Side-chain changes in a minibinder against a streptococcal bacteriocin immunity protein

Our target was a bacteriocin immunity protein from Streptococcus, the kind of protein that protects a bacterium from its own antimicrobial peptides.

Here is the target sequence: MEKARQDLYKQIQIAYDYPENRENRQLSSYLLSASNQLIKNQNPIIIARELNTQIDNYLLQDDSRLSQSLWNLKTALSAYISD

And here is the 74-residue minibinder we started from: SMSPKEKQKELIALLGAISNMQWAFEDRAKYGDGNEEIEAQLQDLFKKAKAAKTEKDIRELEEEAKKIQKKVDQ

Predicted starting complex, target first:
Amino acid sequence: MEKARQDLYKQIQIAYDYPENRENRQLSSYLLSASNQLIKNQNPIIIARELNTQIDNYLLQDDSRLSQSLWNLKTALSAYISD
Amino acid sequence: SMSPKEKQKELIALLGAISNMQWAFEDRAKYGDGNEEIEAQLQDLFKKAKAAKTEKDIRELEEEAKKIQKKVDQ
């Protein structure tokens, strides 16, 4: 649990450091909310599922090409969701 | 038939597969190993995937993506 939470937090920070994510109001809100929940020791599996749903909805509404940095985060989230 | 959630998951996976090929070809283009025809096919496929409405649309586009993936892997 502690390692899973730390790993997830690190992946969210990596995505947040990219301007296309940080400067997007919707995406930055999702990433910061997930980070805050992790700081409060909430369950990383639940956080990853919620974040993945938010990202999926975002990807379907955006007409531009996929962001590689955001896709890399989504790939990392799959480790917490697949069971 | 697919539920709306299952359709969404399949569509996201399709968009990801197309995008991975696009990123790979951008890297190859940097070293003079690009292919404008494949890049155009991928761009068209991405647009079609974004517009897909039905399970049939998604499956046809998945098959098209597999054909292009074979070209990319050569």

The site on the target comprised a loop, including Gln61, Asp62, Ser64, Arg65, Leu66 and Ser67, and the helices on either side. Asp56, Asn57, Leu59 and Leu60 came before the loop, and Gln68, Trp71 and Lys74 after it. Every structure and effect described here came from a model, so treat each as a plausible prediction that no experiment has checked.

From the binder's first helix, Gln8 and Leu11 rested on target Leu60, with Ile12, Ser19 and Trp23 meeting the target further along. Its second helix supplied Phe46 and Lys50. In each round, a script altered the best design so far, which I'll call the incumbent, and the variant was compared with it.

Round one combined G16Y and F46S, and was expected to hurt. In the first helix, Gly16 had only grazed target Leu66 and Trp71, whereas tyrosine lay against both. But serine gave up Phe46's contact with target Leu66, and binder Ile12 lost target Trp71 and Lys74. The new packing apparently did not repay the losses, and the starting design stayed.

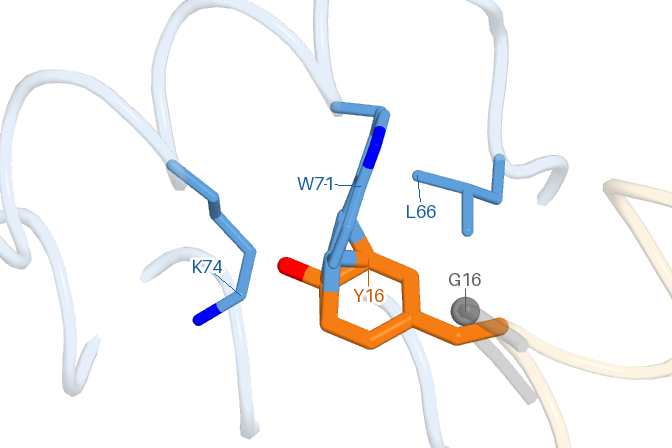
G16Y beside target Leu66, Trp71 and Lys74, with the old side chain in gray, the new one in orange and target residues in blue. Dashes in these pictures mark polar contacts in a single prediction; only those that persist from model to model count as bonds in the text.

Round two made N20D and Q22I in the first helix, a pair expected to hurt badly. Aspartate lost Asn20's faint contact with target Trp71, position 22 had no stable partner before or after, and binder Ile12 slipped off target Lys74. These small differences did not explain so large a drop.

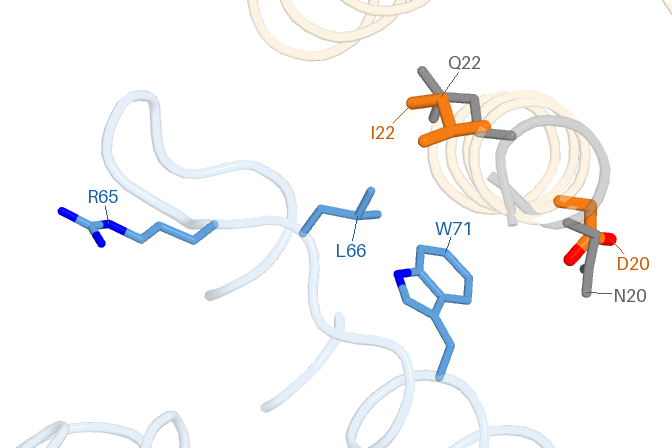
N20D and Q22I, with target Arg65, Leu66 and Trp71.

In round three, I12F with F46W was expected to do serious harm. Binder Ile12 had nestled among target Asp56, Leu59, Leu60, Trp71 and Lys74, while Phe46 leaned on target Leu66. The variant could not be placed reliably. Either larger side chain might have crowded the interface.

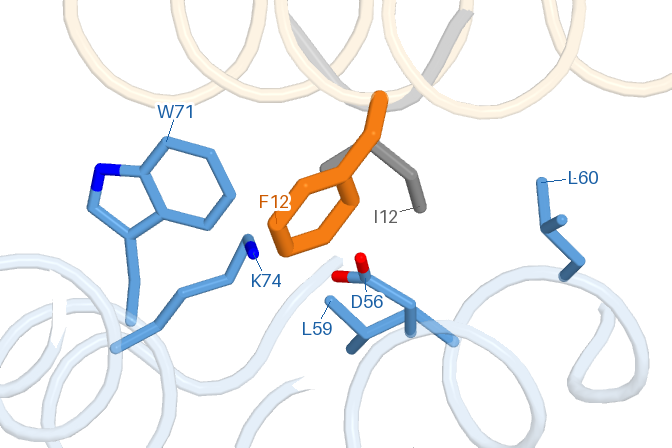
I12F overlaid on the earlier pose, among target Asp56, Leu59, Leu60, Trp71 and Lys74.

Q8M and I12A came in round four and were expected to hurt greatly. They replaced Gln8, which had touched target Leu60, and the broadly engaged isoleucine one turn away. No dependable binding arrangement emerged. Alanine plausibly left a hollow over the target's leucines, although the methionine may have contributed.

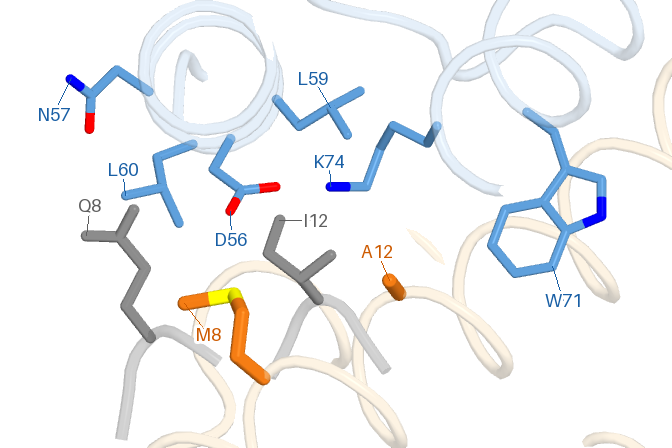
I12A and Q8M, near target Asp56, Asn57, Leu59, Leu60, Trp71 and Lys74.

Round five, I12W with G16F, was also expected to hurt severely. Two large rings replaced a well-surrounded isoleucine and a glycine that had skimmed target Leu66 and Trp71, and the binder's placement became uncertain. That much bulk on adjacent turns could have held the first helix away from the target.

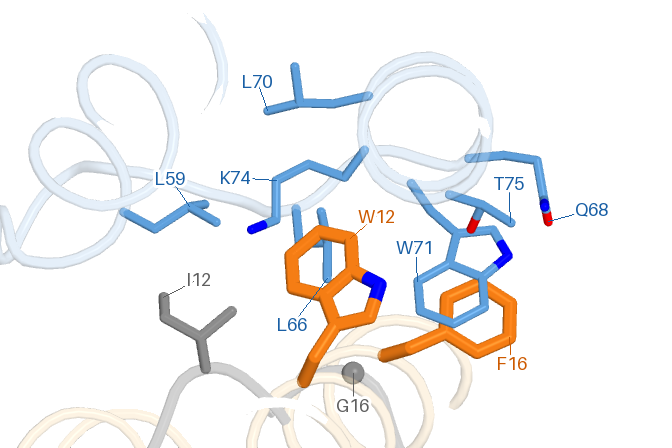
I12W and G16F, with target residues including Leu59, Leu66, Trp71 and Lys74.

Round six tried I12V alone, and this was expected to hurt. Valine, one carbon smaller, kept target Asp56, Leu59, Leu60 and Trp71 but lost Lys74. Elsewhere, binder Leu15 and Lys50 gained packing with target Leu59 and Leu60, respectively, and binder Gln22 formed a hydrogen bond to target Arg65. Yet binder Ser19, Trp23 and Phe46 all came off target Leu66. I would infer that isoleucine's extra carbon helped seat the whole binder.

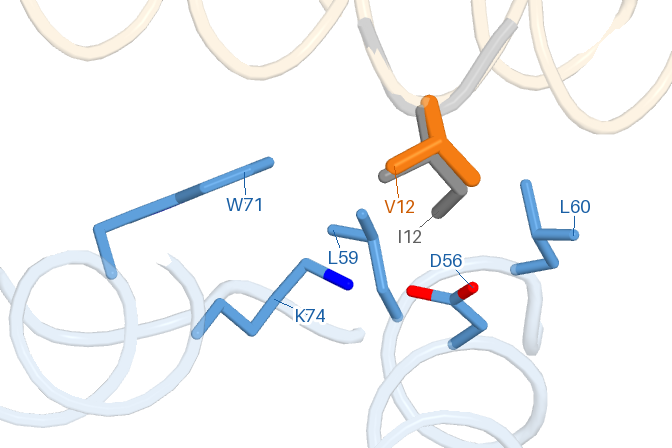
I12V among target Asp56, Leu59, Leu60, Trp71 and Lys74.

For round seven, the changes were W23N and F46L, and the expected harm was large. Binder Trp23 had spread across target Leu66, Ser67, Gln68 and Trp71, and Phe46 had shared that leucine. The model found no convincing fit afterward, perhaps because too little hydrophobic surface remained to cover this patch.

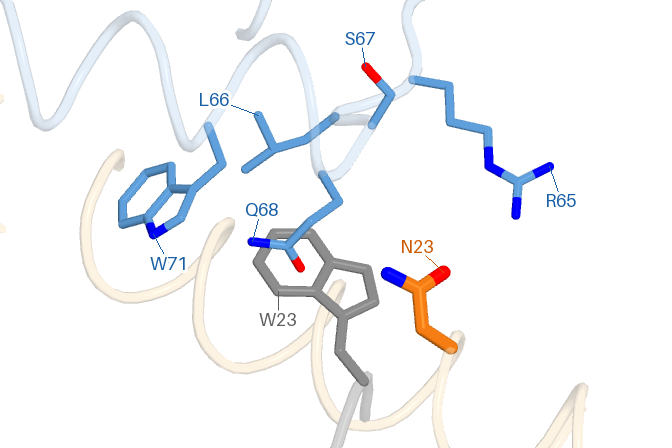
W23N, with target Arg65, Leu66, Ser67, Gln68 and Trp71.

Round eight brought a single change, L15F, which was expected to hurt considerably. From the first helix, Leu15 had only brushed target Leu60 and Leu66, yet phenylalanine left the docking unresolved. A lightly touching residue may still have little room around it, especially for a rigid ring.

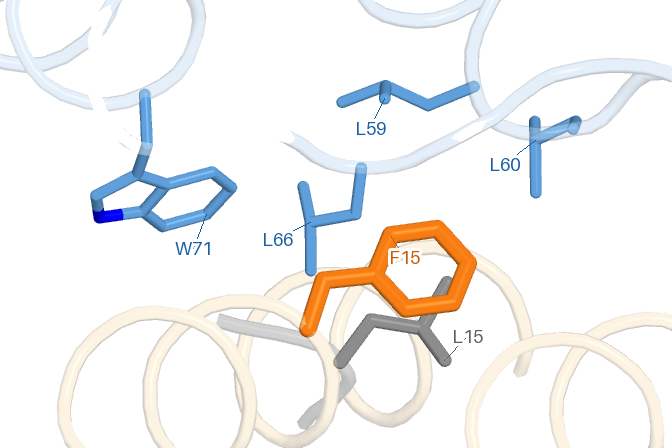
L15F beside target Leu59, Leu60, Leu66 and Trp71.

I12F returned in round nine with S19Y, and together they were expected to hurt badly. Binder Ser19 had sat against target Leu66, and Ile12 against the flanking helices, but the new contacts could not be trusted. Both variants containing Phe12 had now fared poorly, which cast suspicion on it without isolating it.

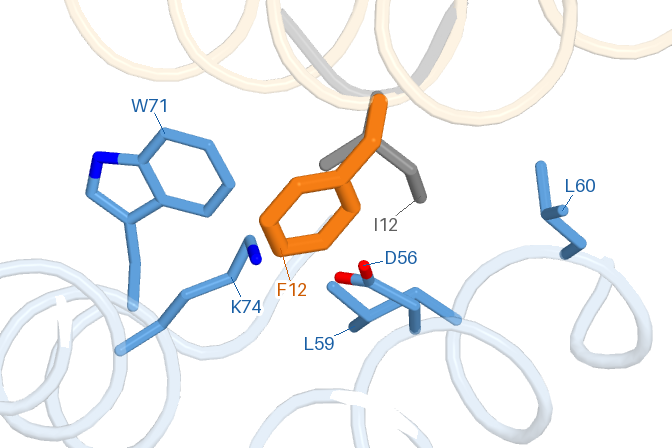
I12F superimposed on the earlier pose, with target Asp56, Leu59, Leu60, Trp71 and Lys74.

Round ten paired K50E with A52S, at a steep expected cost. Binder Lys50 had donated a hydrogen bond to the backbone of target Leu59, while Ala52, in a binder loop, had no lasting contact. The variant had no reliable placement. Glutamate cannot donate that bond, and target Asp62 might have repelled it, making it the likelier cause.

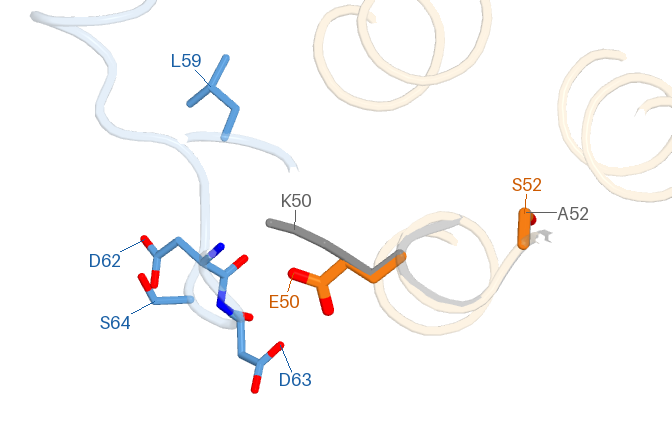
K50E and A52S laid onto the earlier pose, with target Leu59, Asp62, Asp63 and Ser64.

In round eleven, W23R and K50H were expected to hurt a great deal. The model could not settle on a complex. Arginine was probably a poor substitute for tryptophan's flat face against target Leu66 and Trp71, and histidine may have been too short to reach the backbone of target Leu59.

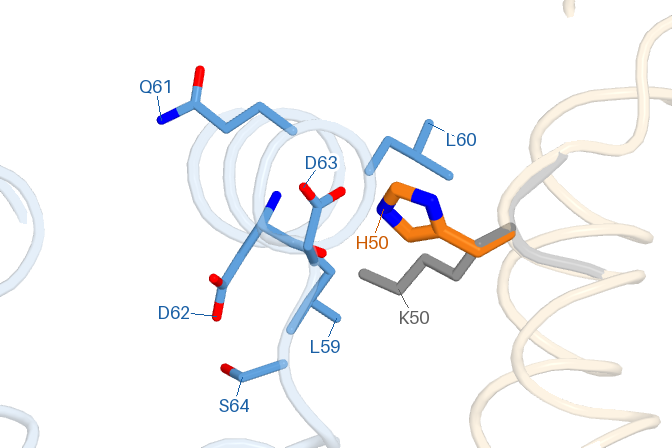
K50H on the earlier pose, alongside target Leu59 through Ser64.

Round twelve introduced L15P and F46H, with heavy damage expected. Both original residues had lain near target Leu66, though Leu15 hardly touched it, and the variant's position was unclear. Proline tends to break a helix and histidine is more polar than phenylalanine, so either the fold or the packing could have suffered.

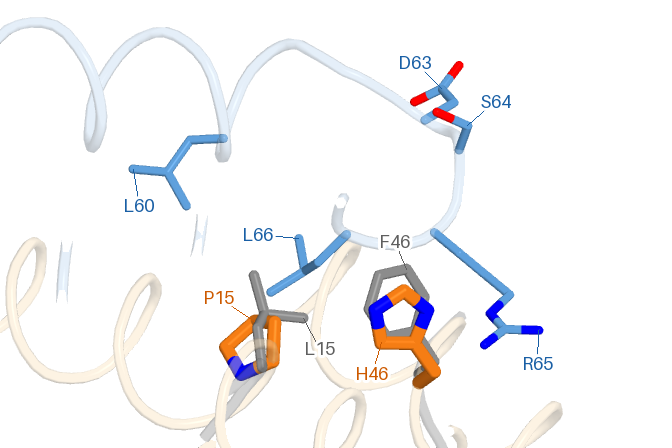
F46H and L15P overlaid on the earlier pose, near target Leu60 and Asp63 through Leu66.

Q8Y and K50R, in round thirteen, were expected to hurt sharply. Tyrosine kept Gln8's contact with target Leu60, added Asp56 and hydrogen-bonded to Asn57. Arginine kept Lys50's bond to the backbone of target Leu59, added bonds to Gln61, Asp62 and Ser64, and packed along Leu60 through Asp62. The contacts did not account for this result, a reminder that a busier interface need not rank higher.

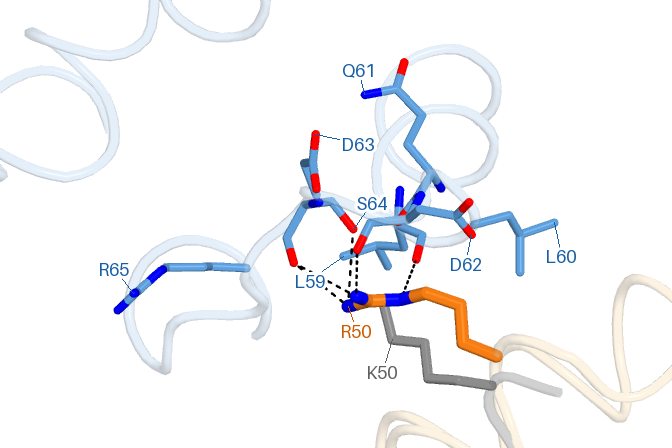
K50R beside the target stretch from Leu59 to Arg65.

Round fourteen made only S19I, and it was expected to hurt substantially. The small serine had fitted against target Leu66, whereas isoleucine yielded no trustworthy arrangement. You might think a leucine would welcome a greasy neighbour, but the space was probably too tight for a bulky, branched one.

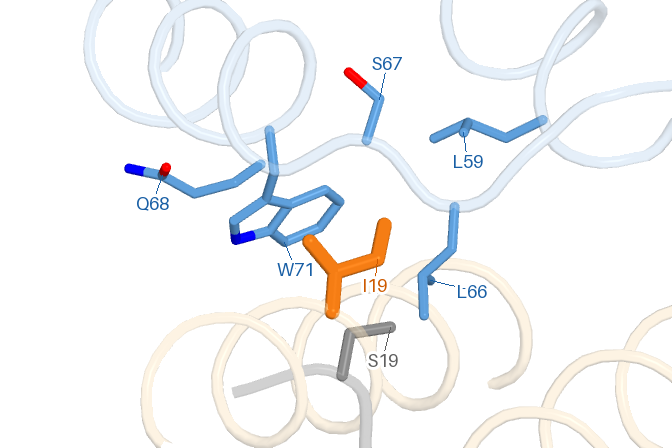
S19I, with target Leu59, Leu66, Ser67, Gln68 and Trp71.

Round fifteen made only F46Y, and it was expected to help. The ring on the second helix still met target Leu66, but the residue now also lay against Arg65 and hydrogen-bonded to the Leu66 backbone. Tyrosine adds just a hydroxyl, which presumably satisfied an exposed backbone group in the loop. Although binder Ile12 lost touch with target Trp71 and Lys74, this variant became the incumbent.

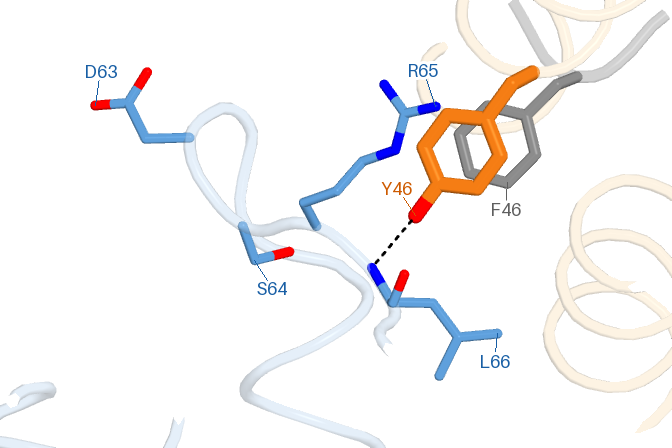
F46Y beside target Asp63, Ser64, Arg65 and Leu66.

With Tyr46 carried forward, round sixteen tried G16Y by itself, which was expected to hurt. Tyrosine again turned glycine's glancing contacts with target Leu66 and Trp71 into packing, and binder Ile12 regained target Trp71. However, binder Tyr46 stopped packing against target Leu66, and Lys50 lost its bond to target Leu59. Added bulk on the first helix seemed to loosen the second.

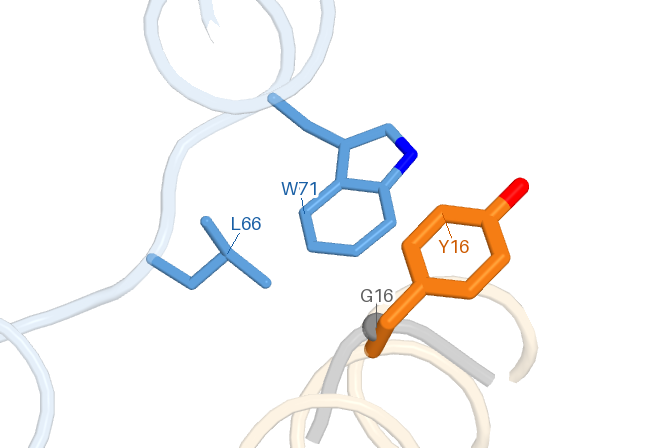
G16Y next to target Leu66 and Trp71.

W23F, in round seventeen, was expected to hurt severely. Phenylalanine retained tryptophan's contacts with target Ser67 and Gln68 but lost Leu66 and Trp71, the hydrophobic members of the group. Being aromatic was apparently not enough, and the position seemed to need the reach of the double ring.

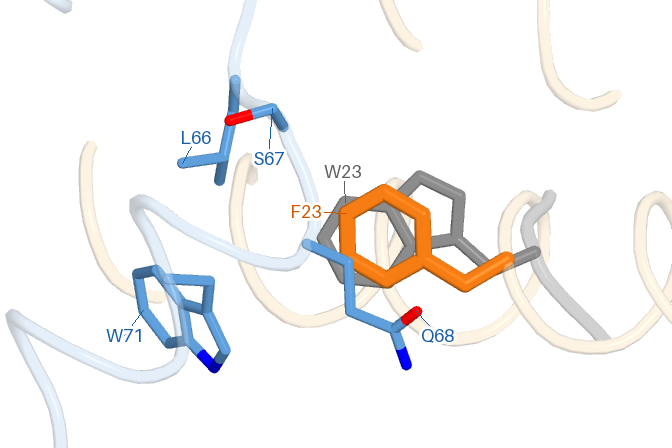
W23F, with target Leu66, Ser67, Gln68 and Trp71.

Round eighteen combined F25M and Q43E, and the pair was expected to help. Position 25, in the first helix, had no consistent target contact in either form. Neither had Gln43 in the second, but glutamate there formed a salt bridge with target Arg65. Binder Lys50, meanwhile, stopped packing against target Asp62. The charge pairing was the likeliest source of the gain, though neither change was tested alone. Both passed into the new incumbent.

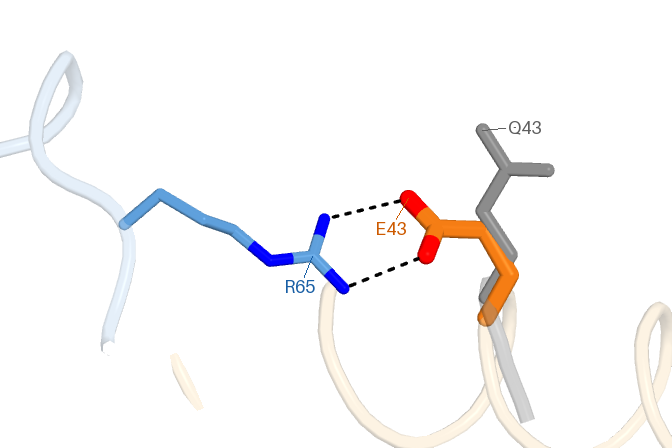
Q43E and target Arg65.

In round nineteen, Q8K and E43W were expected to hurt greatly, and the incumbent stood. Gln8 had rested on target Leu60 and Glu43 had paired with target Arg65, but the variant could not be docked with any certainty. Tryptophan cannot form that salt bridge, a plausible cause, although the lysine may have shared the blame.

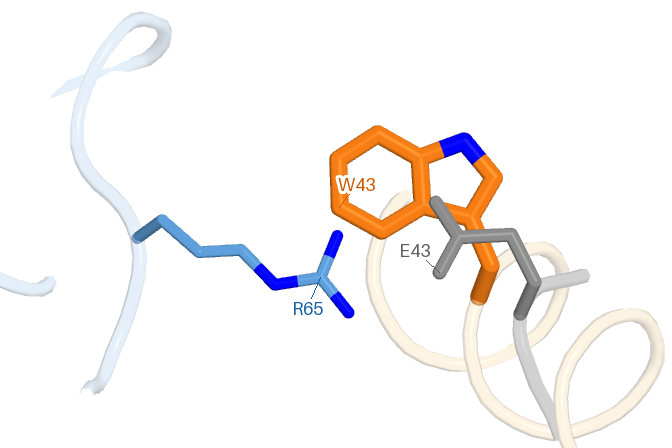
E43W laid onto the earlier pose, with target Arg65.

The best design overall was therefore the one from round eighteen, carrying F25M, Q43E and F46Y. It ranked far above the start, and its interface was predicted with confidence.

Here is its sequence: SMSPKEKQKELIALLGAISNMQWAMEDRAKYGDGNEEIEAQLEDLYKKAKAAKTEKDIRELEEEAKKIQKKVDQ

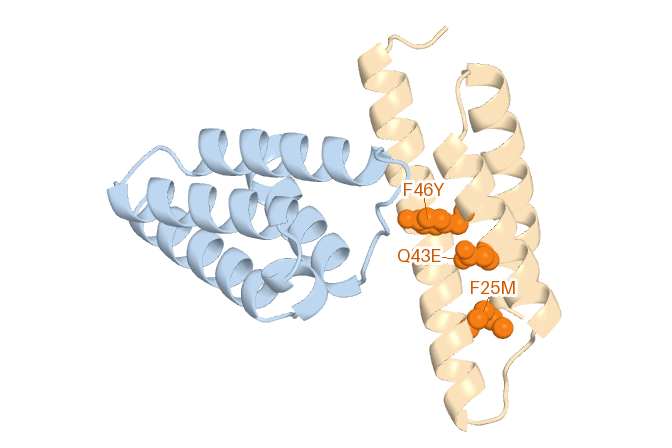
The whole final complex, with the target in pale blue, the binder in pale orange and the side chains from F25M, Q43E and F46Y as orange spheres.

So what did this target want from a binder? Along the first helix, the predictions favored a close fit, with Gln8 and Leu11 over target Leu60, isoleucine at 12 against target Asp56, Leu59 and Leu60, a small serine at 19 beside target Leu66, and a full tryptophan at 23 reaching target Leu66 and Trp71.

At the target's loop, they favored well-placed polar groups. Binder Glu43 paired with target Arg65, which also hydrogen-bonded to binder Gln22. Tyrosine at 46 offered a ring to that arginine and a hydrogen bond to the backbone of target Leu66, while lysine at 50 bonded to the backbone of target Leu59, Gln61 and Ser64.

The predictions argued against adding bulk at binder positions 15, 16 and 19, and against trimming Ile12 or Trp23. Less certainly, since those changes came in pairs, they also disfavored rings at 12, proline in the first helix, and replacing Gln8, Glu43 or Lys50. The best-ranked approach kept the side chains that fitted around the target's leucines and gave the loop's arginine and backbone matching partners.